Engineer: The target is the transcriptional repressor NrdR from Neorickettsia sennetsu.

Target sequence: MKCPFCGNRDTNVRDSRSVNEGTFIKRRRFCGECGAKFTTFETIQLKEIKVIKKNGSCESFDREKAMRSVEVALRKRPVTRERVDELMNSVIYKIERIHDAKITAKVIGELIMEELATLDKVAFIRFASVYMNFENEKDFVQLIGSLTS

Starting minibinder sequence: SKLMRKLFNRALEALEGFDNETFERGLKEALETGEKYTSEEVLEMADRAESPFETVVAAFAAIVALAREIQ

The two are predicted to dock like this:
């Protein structure tokens, strides 16, 4: 790995940790030329995930867009960034186990809601309000019944 | 319905300080109250709510009662 400070190409790994159930590897690196320390994160780059929108169009899964939606639902909640990252990695892991390379936005939303329900129930209901766009009272009752059963 | 959306948004604003256990208890009370009382009775409870917890319970209970009555 090239040192970002002096350009030395032979930097060394001093420590490696698996994070988020082994889906990321955090590495602490050291440059022998300038003495700099820096951190890199490694993840597997798997197949590109395609999302089928309601209008039938297909686009690549946007992890950052999904993360922003989750962060909005978790605003002011006592949940660490680390737990939010773990949630998103769990969702991506589940998506990648689906045989089809194309999935619906509905499936993605359902996977996120499943993870949020165990992480923070208030965030779950906030996310559901945007994702499901409640049209009637029965949709709401069905949702909260699933939370309390 | 526009009433349901107003009630839902009112509850969302009151939820800010809830922990998960308090929220779950509130949902259970809202289901029970919404099944027991009419939407009109629960709306009066919502108008008299003095705490965030009472606000959430009454607002969600009103939605539950409305769902039952719309059938």
């Amino acid at each position: 790995m090239k040192c970002p400070f002096c350009g030395n190409r032979d930097t060394n790994v001093r420590d490696s940790r698996s994070v988020n159930e082994g889906t990321f590897i955090k590495r602490r690196r050291f440059c022998g030329e300038c003495g700099a320390k820096f951190t890199t994160f490694e993840t597997i780059q798997l197949k590109e995930i395609k999302v089928i929108k309601k209008n039938g169009s297909c686009e690549s899964f946007d992890r950052e867009k999904a993360m922003r939606s989750v962060e909005v639902a978790l605003r002011k909640r006592p949940v660490t960034r680390e737990r939010v990252d773990e949630l998103m990695n769990s969702v991506i892991y589940k998506i990648e186990r689906i045989h089809d390379a194309k999935i619906t936005a509905k499936v993605i939303g359902e996977l996120i809601m499943e993870e949020l329900a165990t992480l923070d129930k208030v965030a779950f209901i906030r996310f559901a309000s945007v994702y499901m766009n409640f049209e009637n009272e029965k949709d709401f009752v069905q949702l909260i019944g699933s939370l309390t059963s | 319905s526009k009433l349901m959306r107003k009630l839902f948004n009112r509850a969302l604003e009151a939820l800010e300080g809830f922990d998960n256990e308090t929220f779950e208890r509130g949902l259970k009370e809202a289901l029970e109250t919404g099944e027991k009382y009419t939407s009109e009775e629960v709306l009066e409870m919502a108008d008299r709510a003095e705490s965030p917890f009472e606000t959430v319970v009454a607002a969600f209970a009103a939605i539950v009662a409305l769902a039952r009555e719309i059938q």

Analyst: Every structure here, and every gain, loss or lack of change, is computed rather than measured.

Engineer: What happens with E16K + L66F, in the binder's helices 1 and 4?

Analyst: Predicted affinity decreases sharply, so the starting design remains the template, the one we build on. Binder Glu16 forms a salt bridge with target Lys76 and a backbone hydrogen bond with target Arg77, while binder Leu66 rests against target Glu137. The mutant cannot be placed reliably. Lysine may be repelled by those basic target residues, but the two edits are not separated here.

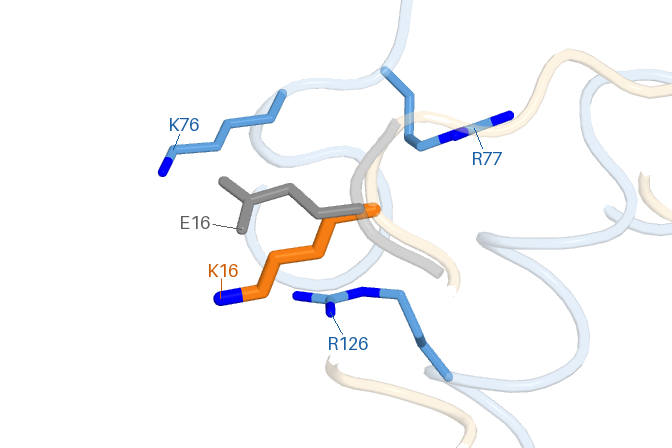
E16K near target Lys76, Arg77 and Arg126, with the old side chain gray, the new one orange and target residues blue. Here and below, any dashes link polar atoms that lie close in one sampled model; a bond that most other predictions lack is treated as absent in the text.

Engineer: What about F8I, in helix 1?

Analyst: It is predicted to improve binding, and this mutant becomes the template. Binder Phe8 contacts target Ile125, Ser129, Phe134 and Phe140, of which isoleucine keeps only Phe140. Binder Leu12 now reaches target Arg126, while binder Ser1 loses a backbone hydrogen bond to target Glu135. A smaller hydrophobic side chain may let the helix settle better, even though it touches less itself.

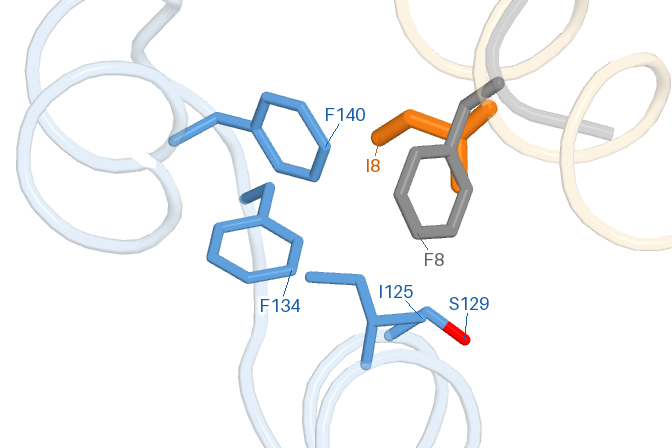
F8I beside target Ile125, Ser129, Phe134 and Phe140.

Engineer: How does L31A, in helix 2, compare with that template?

Analyst: Predicted binding is weaker, so leucine stays. Binder Leu31 lies against Ile144 and Thr148 on a target helix, whereas alanine makes no consistent contact. Its methyl group is probably too short to cover that surface.

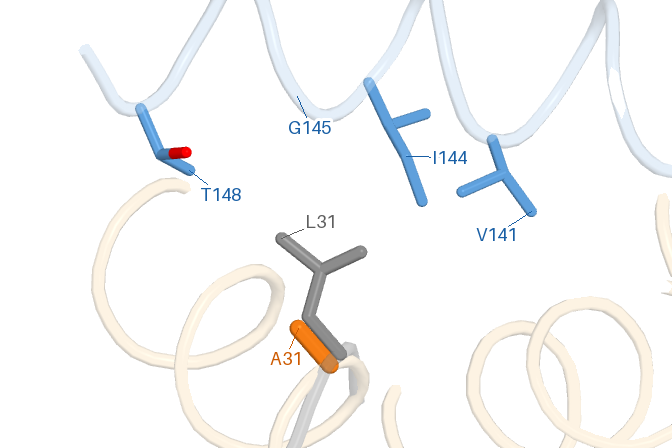
L31A with target Val141, Ile144, Gly145 and Thr148.

Engineer: And L27M, a turn earlier on the same helix?

Analyst: The calculation strongly disfavors it. Binder Leu27 meets target Ile144, Leu147 and Thr148, and methionine loses Leu147. Binder Phe23 picks up that contact, and binder Asn20 and Glu24 settle against target Lys121, without making up the difference. Methionine is hydrophobic too, so the likely problem is shape: a flexible, unbranched chain may fill this spot less well.

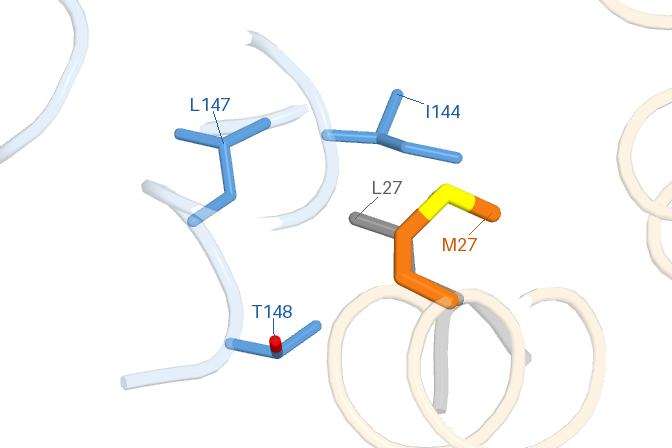
L27M facing target Ile144, Leu147 and Thr148.

Engineer: Suppose we pair edits in helices 2 and 4, as L31A + P52A.

Analyst: That is predicted to be severely damaging. The mutant has no dependable bound arrangement, whereas the template holds Leu31 against target Ile144 and Thr148. It fares worse than L31A alone, suggesting an added cost from P52A. Binder Pro52 has no lasting target contact, so contacts don't explain that cost, though the proline might help shape the start of helix 4.

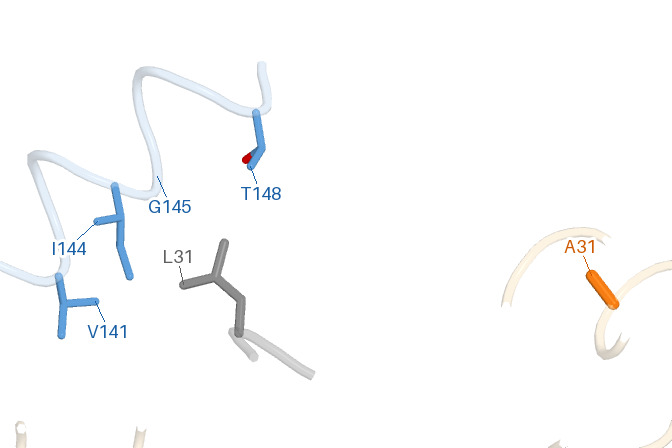
L31A laid onto the template's pose, near target Val141, Ile144, Gly145 and Thr148.

Engineer: What does E24Q + L27F do, with both edits in helix 2?

Analyst: Predicted binding is far weaker. In the template, Glu24 forms a salt bridge with target Lys121, and Leu27 fits against target Ile144, Leu147 and Thr148. The mutant's placement is too uncertain to read contacts from. Glutamine removes the charge and phenylalanine may be too bulky, so either edit could be responsible.

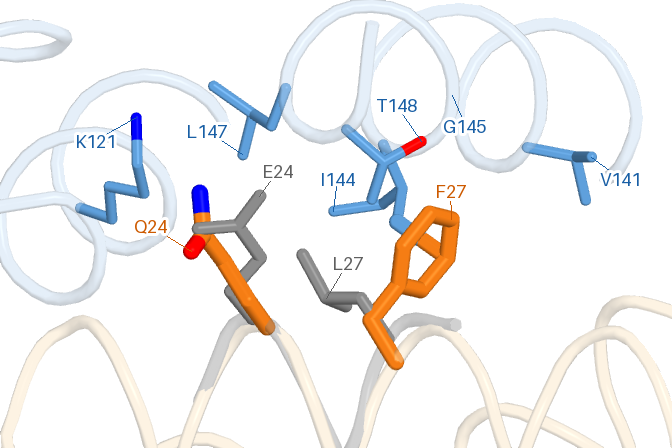
E24Q + L27F with target Lys121, Ile144, Leu147 and Thr148.

Engineer: Take N20Y + F60R, in helices 2 and 4.

Analyst: It is predicted to impair binding greatly, and no trustworthy complex emerges. Binder Asn20 ordinarily sits against target Asp120 and hydrogen-bonds to the backbone of target Lys121, while binder Phe60 meets target Phe140. Tyrosine may be too large to reproduce that hydrogen bond, and arginine would bring charge into a hydrophobic contact. Neither can be blamed individually.

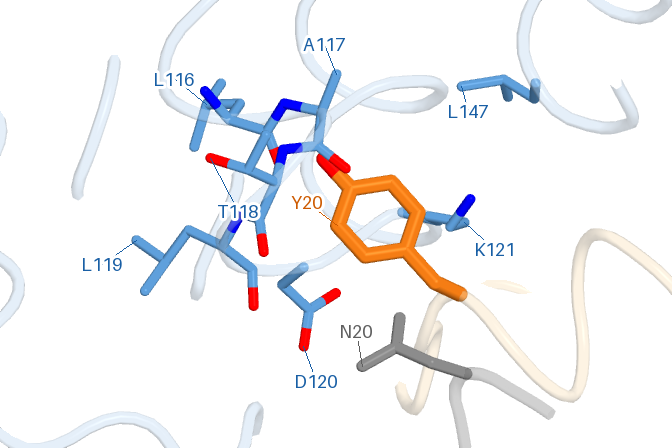
N20Y superimposed on the template's pose, near target Leu119, Asp120 and Lys121.

Engineer: How about M4E + I63L, in helices 1 and 4?

Analyst: This pair is heavily disfavored by the calculation. Binder Met4 lies along target Asn136 and Glu137, and binder Ile63 against target Glu137 and Phe140. The new contacts cannot be assigned with confidence. The added glutamate could repel target Glu137, and leucine's different branching could disturb the fit, but their shares are unknown.

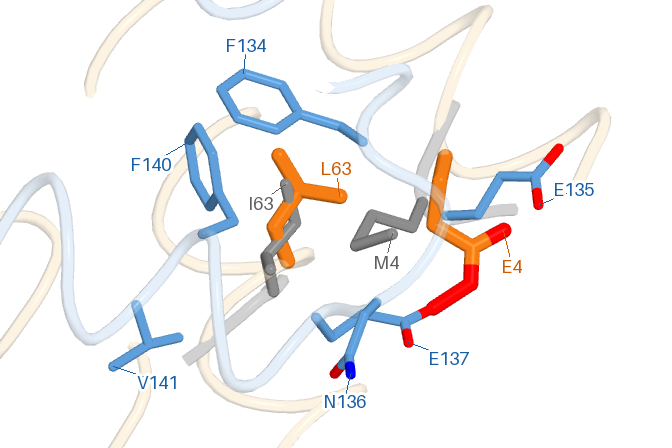
M4E + I63L around target Asn136, Glu137 and Phe140.

Engineer: Back in helix 2, what is the effect of L27I?

Analyst: It is predicted to be tolerated, with no clear change, so the template stays. Isoleucine retains the contacts with target Ile144, Leu147 and Thr148. Binder Glu24 gains contact with target Thr148 as binder Leu31 loses it, and binder Asn20 and Phe60 pick up target Lys121 and Ile144, respectively. Set beside methionine, this suggests that the site suits a branched aliphatic side chain.

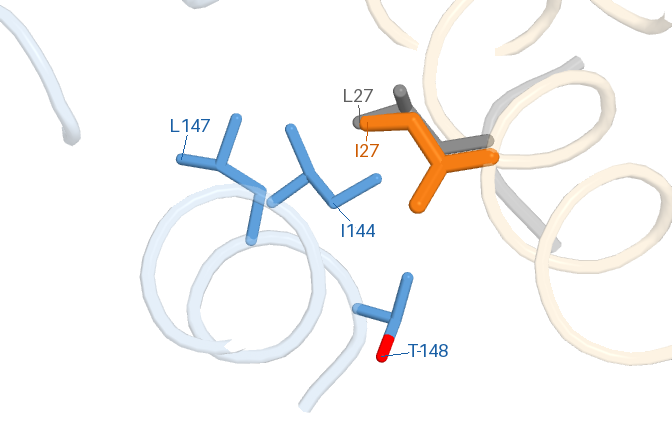
L27I beside target Ile144, Leu147 and Thr148.

Engineer: And E16S + F60Y, in helices 1 and 4?

Analyst: Predicted affinity is about the same, and neither edit is kept. Binder Ser16 gives up the salt bridge to target Lys76, while binder Tyr60 preserves the aromatic contact with target Phe140. Binder Arg5 gains a hydrogen bond to the backbone of target Met132, binder Ile8 and Leu12 reach target Ser129, and binder Leu31 leaves target Thr148. The salt bridge looks dispensable, although the other changes could be compensating.

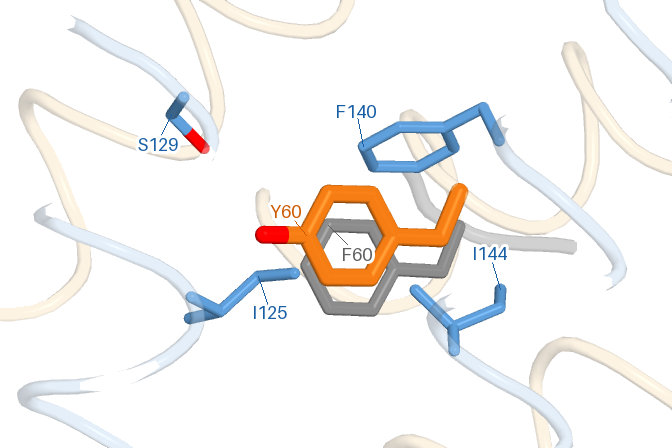
F60Y with target Ile125, Ser129, Phe140 and Ile144.

Engineer: What of I8V + I70H, in helix 1 and the C-terminal tail?

Analyst: The calculation is essentially neutral, and the template is unchanged. Binder Val8 still reaches target Phe140, consistent with a compact hydrophobic residue being enough there. Binder His70 only grazes target Glu137, which isoleucine rests against, so that tail contact may matter little.

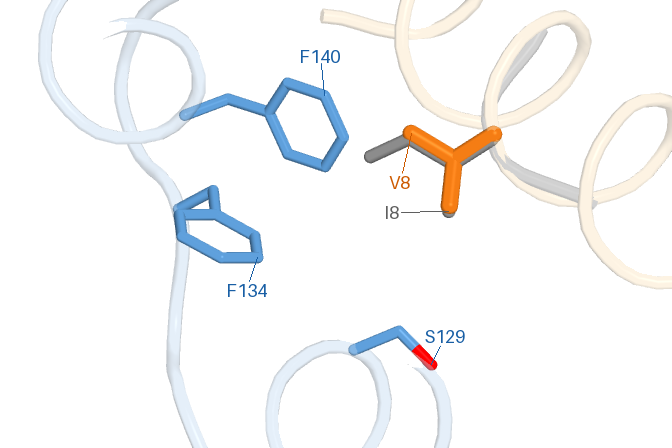
I8V near target Ser129, Phe134 and Phe140.

Engineer: What does L66F do by itself in helix 4?

Analyst: Predicted affinity decreases. Binder Leu66 sits against target Glu137, but phenylalanine hardly meets it, and binder Leu31 loses target Thr148. The rigid ring may fit poorly and shift the binder. This edit could have contributed to the result for E16K + L66F, though that mutant has a different template.

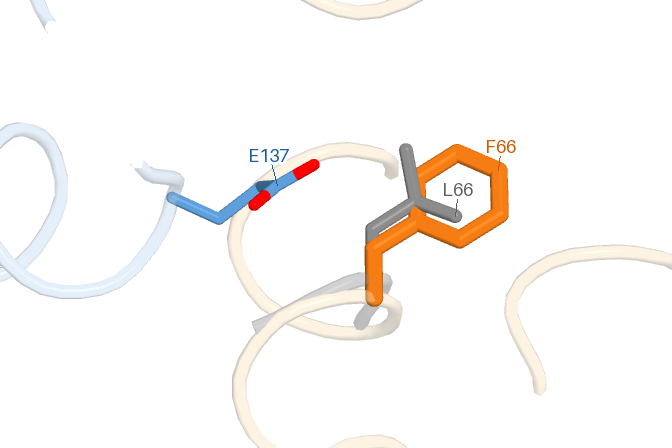
L66F next to target Glu137.

Engineer: Consider F23A + F60D, in helices 2 and 4.

Analyst: Predicted binding is much weaker, with no reliable placement on the target. Binder Phe23 normally covers target Lys121, Val122 and Ile125, and binder Phe60 adjoins target Phe140. Removing both rings and adding a charge probably spoils the hydrophobic face, though the pair cannot tell us which matters more.

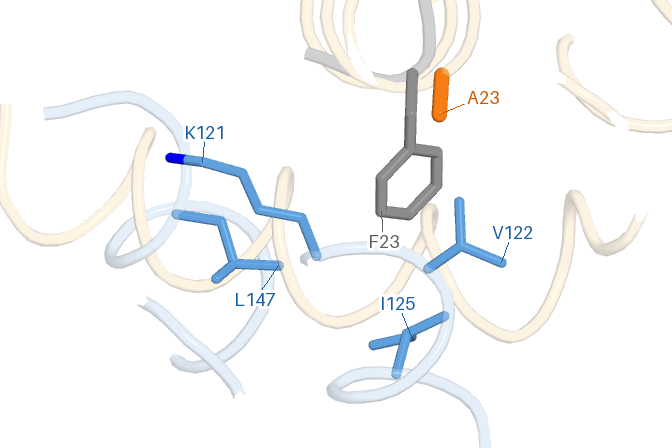
F23A overlaid on the template's pose, with target Lys121, Val122, Ile125 and Leu147.

Engineer: And the single edit F23Q?

Analyst: It is predicted to be highly damaging. Where binder Phe23 lies across target Lys121, Val122 and Ile125, glutamine leaves the whole binding arrangement in doubt. This time the effect belongs to one position. A polar amide is presumably a poor substitute for a ring against valine, isoleucine and the hydrocarbon stem of lysine.

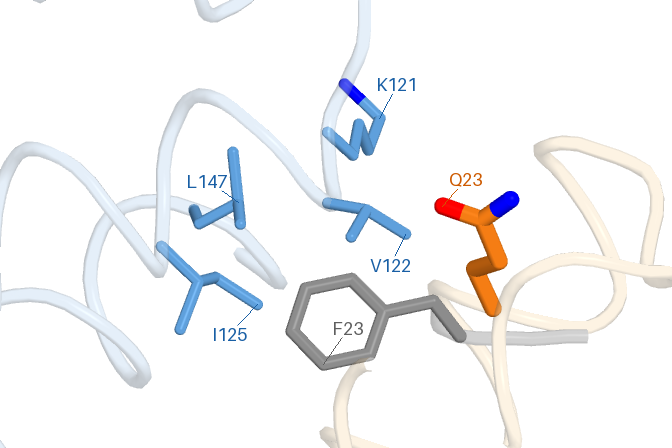
F23Q among target Lys121, Val122, Ile125 and Leu147.

Engineer: How does M4L + I63R fare, in helices 1 and 4?

Analyst: Predicted affinity decreases steeply. Binder Leu4 loses methionine's contacts with target Asn136 and Glu137. Binder Arg63 stays against target Phe140 and forms a salt bridge with target Glu137, and binder Glu16 forms another with target Arg126. However, binder Ile8 leaves target Phe140, and binder Ser1 and Asn20 lose their hydrogen bonds to the target. The new charge pairs apparently cannot repay those losses, whichever edit causes them.

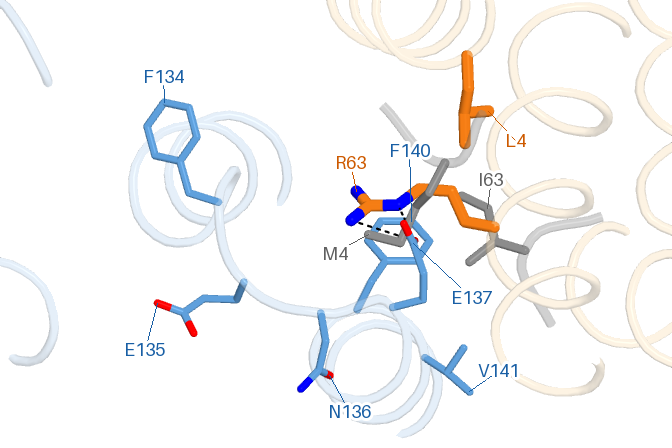
M4L + I63R near target Asn136, Glu137 and Phe140.

Engineer: What happens with L15A + L27I, in helices 1 and 2?

Analyst: The pair is predicted to be advantageous, and both edits join F8I in the template. Binder Leu15 only brushes target Arg77, Val122, Ile125 and Arg126, and alanine still skims the first two. Binder Ile27 keeps target Ile144, Leu147 and Thr148. Binder Asn20 adds a hydrogen bond to the backbone of target Leu119 and, with binder Glu24, closes against target Lys121, while binder Leu31 loses target Thr148. Since L27I alone is neutral, the gain points to L15A, at least in this combination. Less bulk may let the neighboring residues approach more closely.

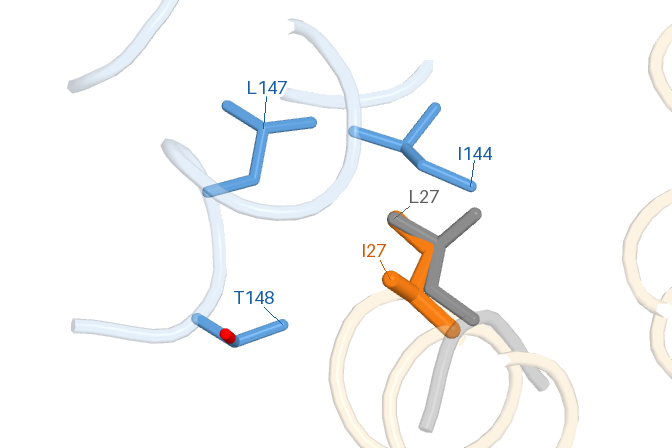
L27I with target Ile144, Leu147 and Thr148.

Engineer: And F18W + N20E, in the loop after helix 1 and at the start of helix 2?

Analyst: That is predicted to impair binding. Binder Trp18 keeps the backbone hydrogen bond to target Arg77. Binder Glu20 still bonds to the backbone of target Lys121, but loses the bond to target Leu119 and puts a negative charge near target Asp120. Binder Glu16 also loses its backbone bond to target Arg77. Repulsion is a plausible cause, though tryptophan may contribute.

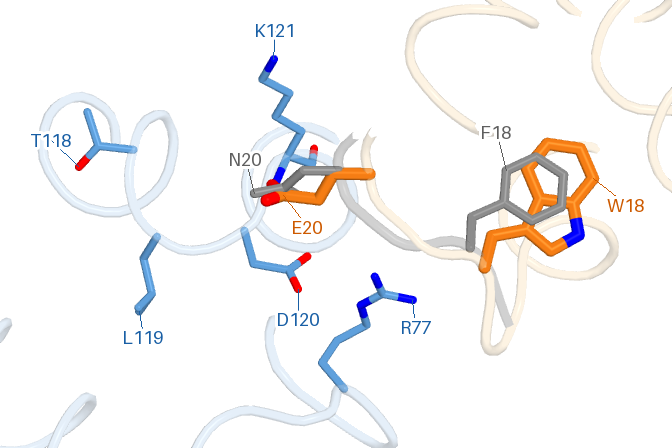
F18W + N20E beside target Arg77, Leu119, Asp120 and Lys121.

Engineer: What about A15W, in helix 1?

Analyst: It is strongly disfavored by the calculation. Binder Ala15 lightly touches target Arg77 and Val122, while tryptophan makes a backbone hydrogen bond to that arginine. Binder Phe60 gains target Ile125, but binder Asn20 no longer nestles against target Lys121. These changes hardly explain so large a drop. Given the results with leucine and alanine, crowding is a reasonable inference.

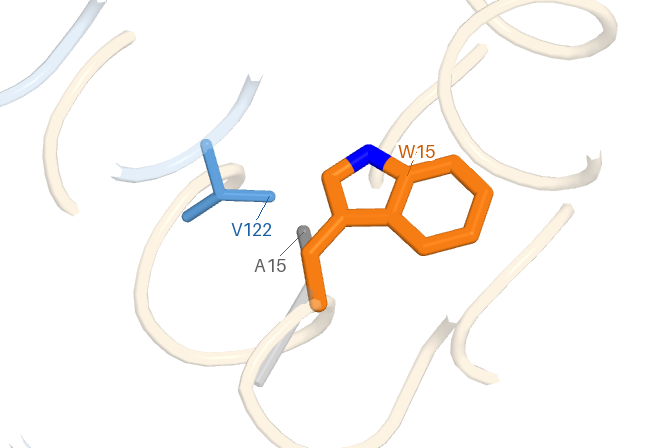
A15W near target Val122.

Engineer: How does the loop edit F18V compare?

Analyst: Predicted binding is about level, so the template keeps Phe18. The hydrogen bond to target Arg77 persists with valine, as with tryptophan, as expected of a bond made through the binder's backbone. Binder Ala15 and Phe60 gain contact with target Val122 and Ile125, respectively, while binder Asn20 loses its bond to target Leu119, perhaps an even exchange.

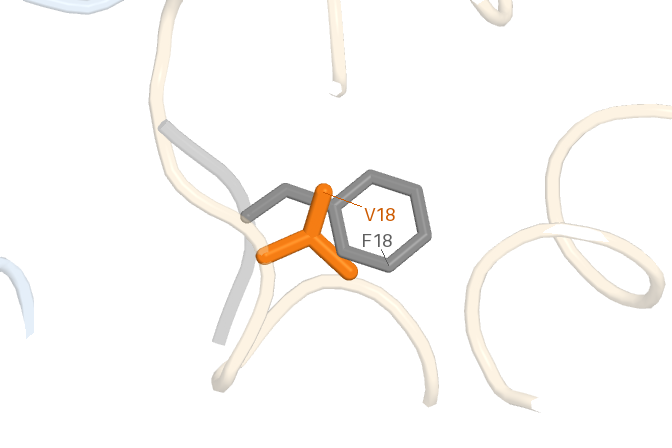
F18V, with no target residue close enough to be drawn.

Engineer: Which design ranks highest overall?

Analyst: The template carrying F8I + L15A + L27I. Its predicted binding is far stronger than the starting design's, and its interface is modelled with confidence.

Final sequence: SKLMRKLINRALEAAEGFDNETFERGIKEALETGEKYTSEEVLEMADRAESPFETVVAAFAAIVALAREIQ

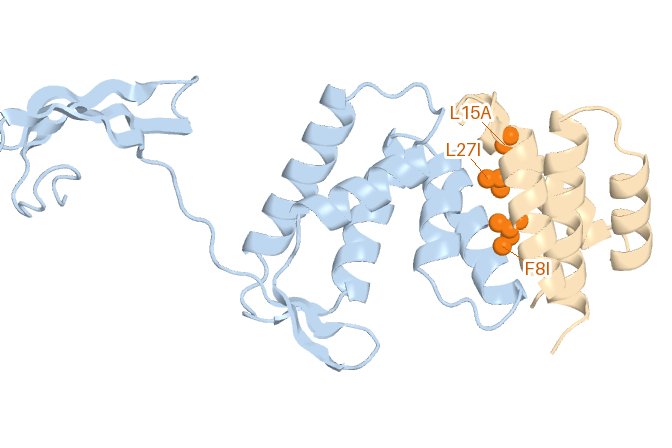
The whole final complex, with the target pale blue, the binder pale orange and side chains that differ from the start as orange spheres.

Engineer: So what does this target want from a binder?

Analyst: The predictions favor a closely fitted hydrophobic face against the target's helices. The clearest evidence is in binder helix 2: aromatic Phe23 over target Lys121, Val122 and Ile125, leucine or isoleucine at binder position 27 against target Ile144, Leu147 and Thr148, and binder Leu31 reaching target Ile144. They also favor modest size in binder helix 1, with a compact branched residue at position 8 facing target Phe140, and alanine at 15.

Paired edits give less certain support for an aromatic ring at binder position 60, for binder Met4 and Ile63 around target Glu137, and for neutral binder Asn20 bonding to the target's backbone. Binder positions 16, 18 and 70 appear to allow some variation.

On the binder, the predictions argue against large rings at 8, 15 and 66, a polar replacement at 23, methionine at 27 and shortening at 31. Every mutant that introduces or reverses a charge at 4, 16, 20, 60 or 63 is also disfavored, though each carries a second edit. Overall, the calculation seems to favor a good fit over extra bulk or added salt bridges.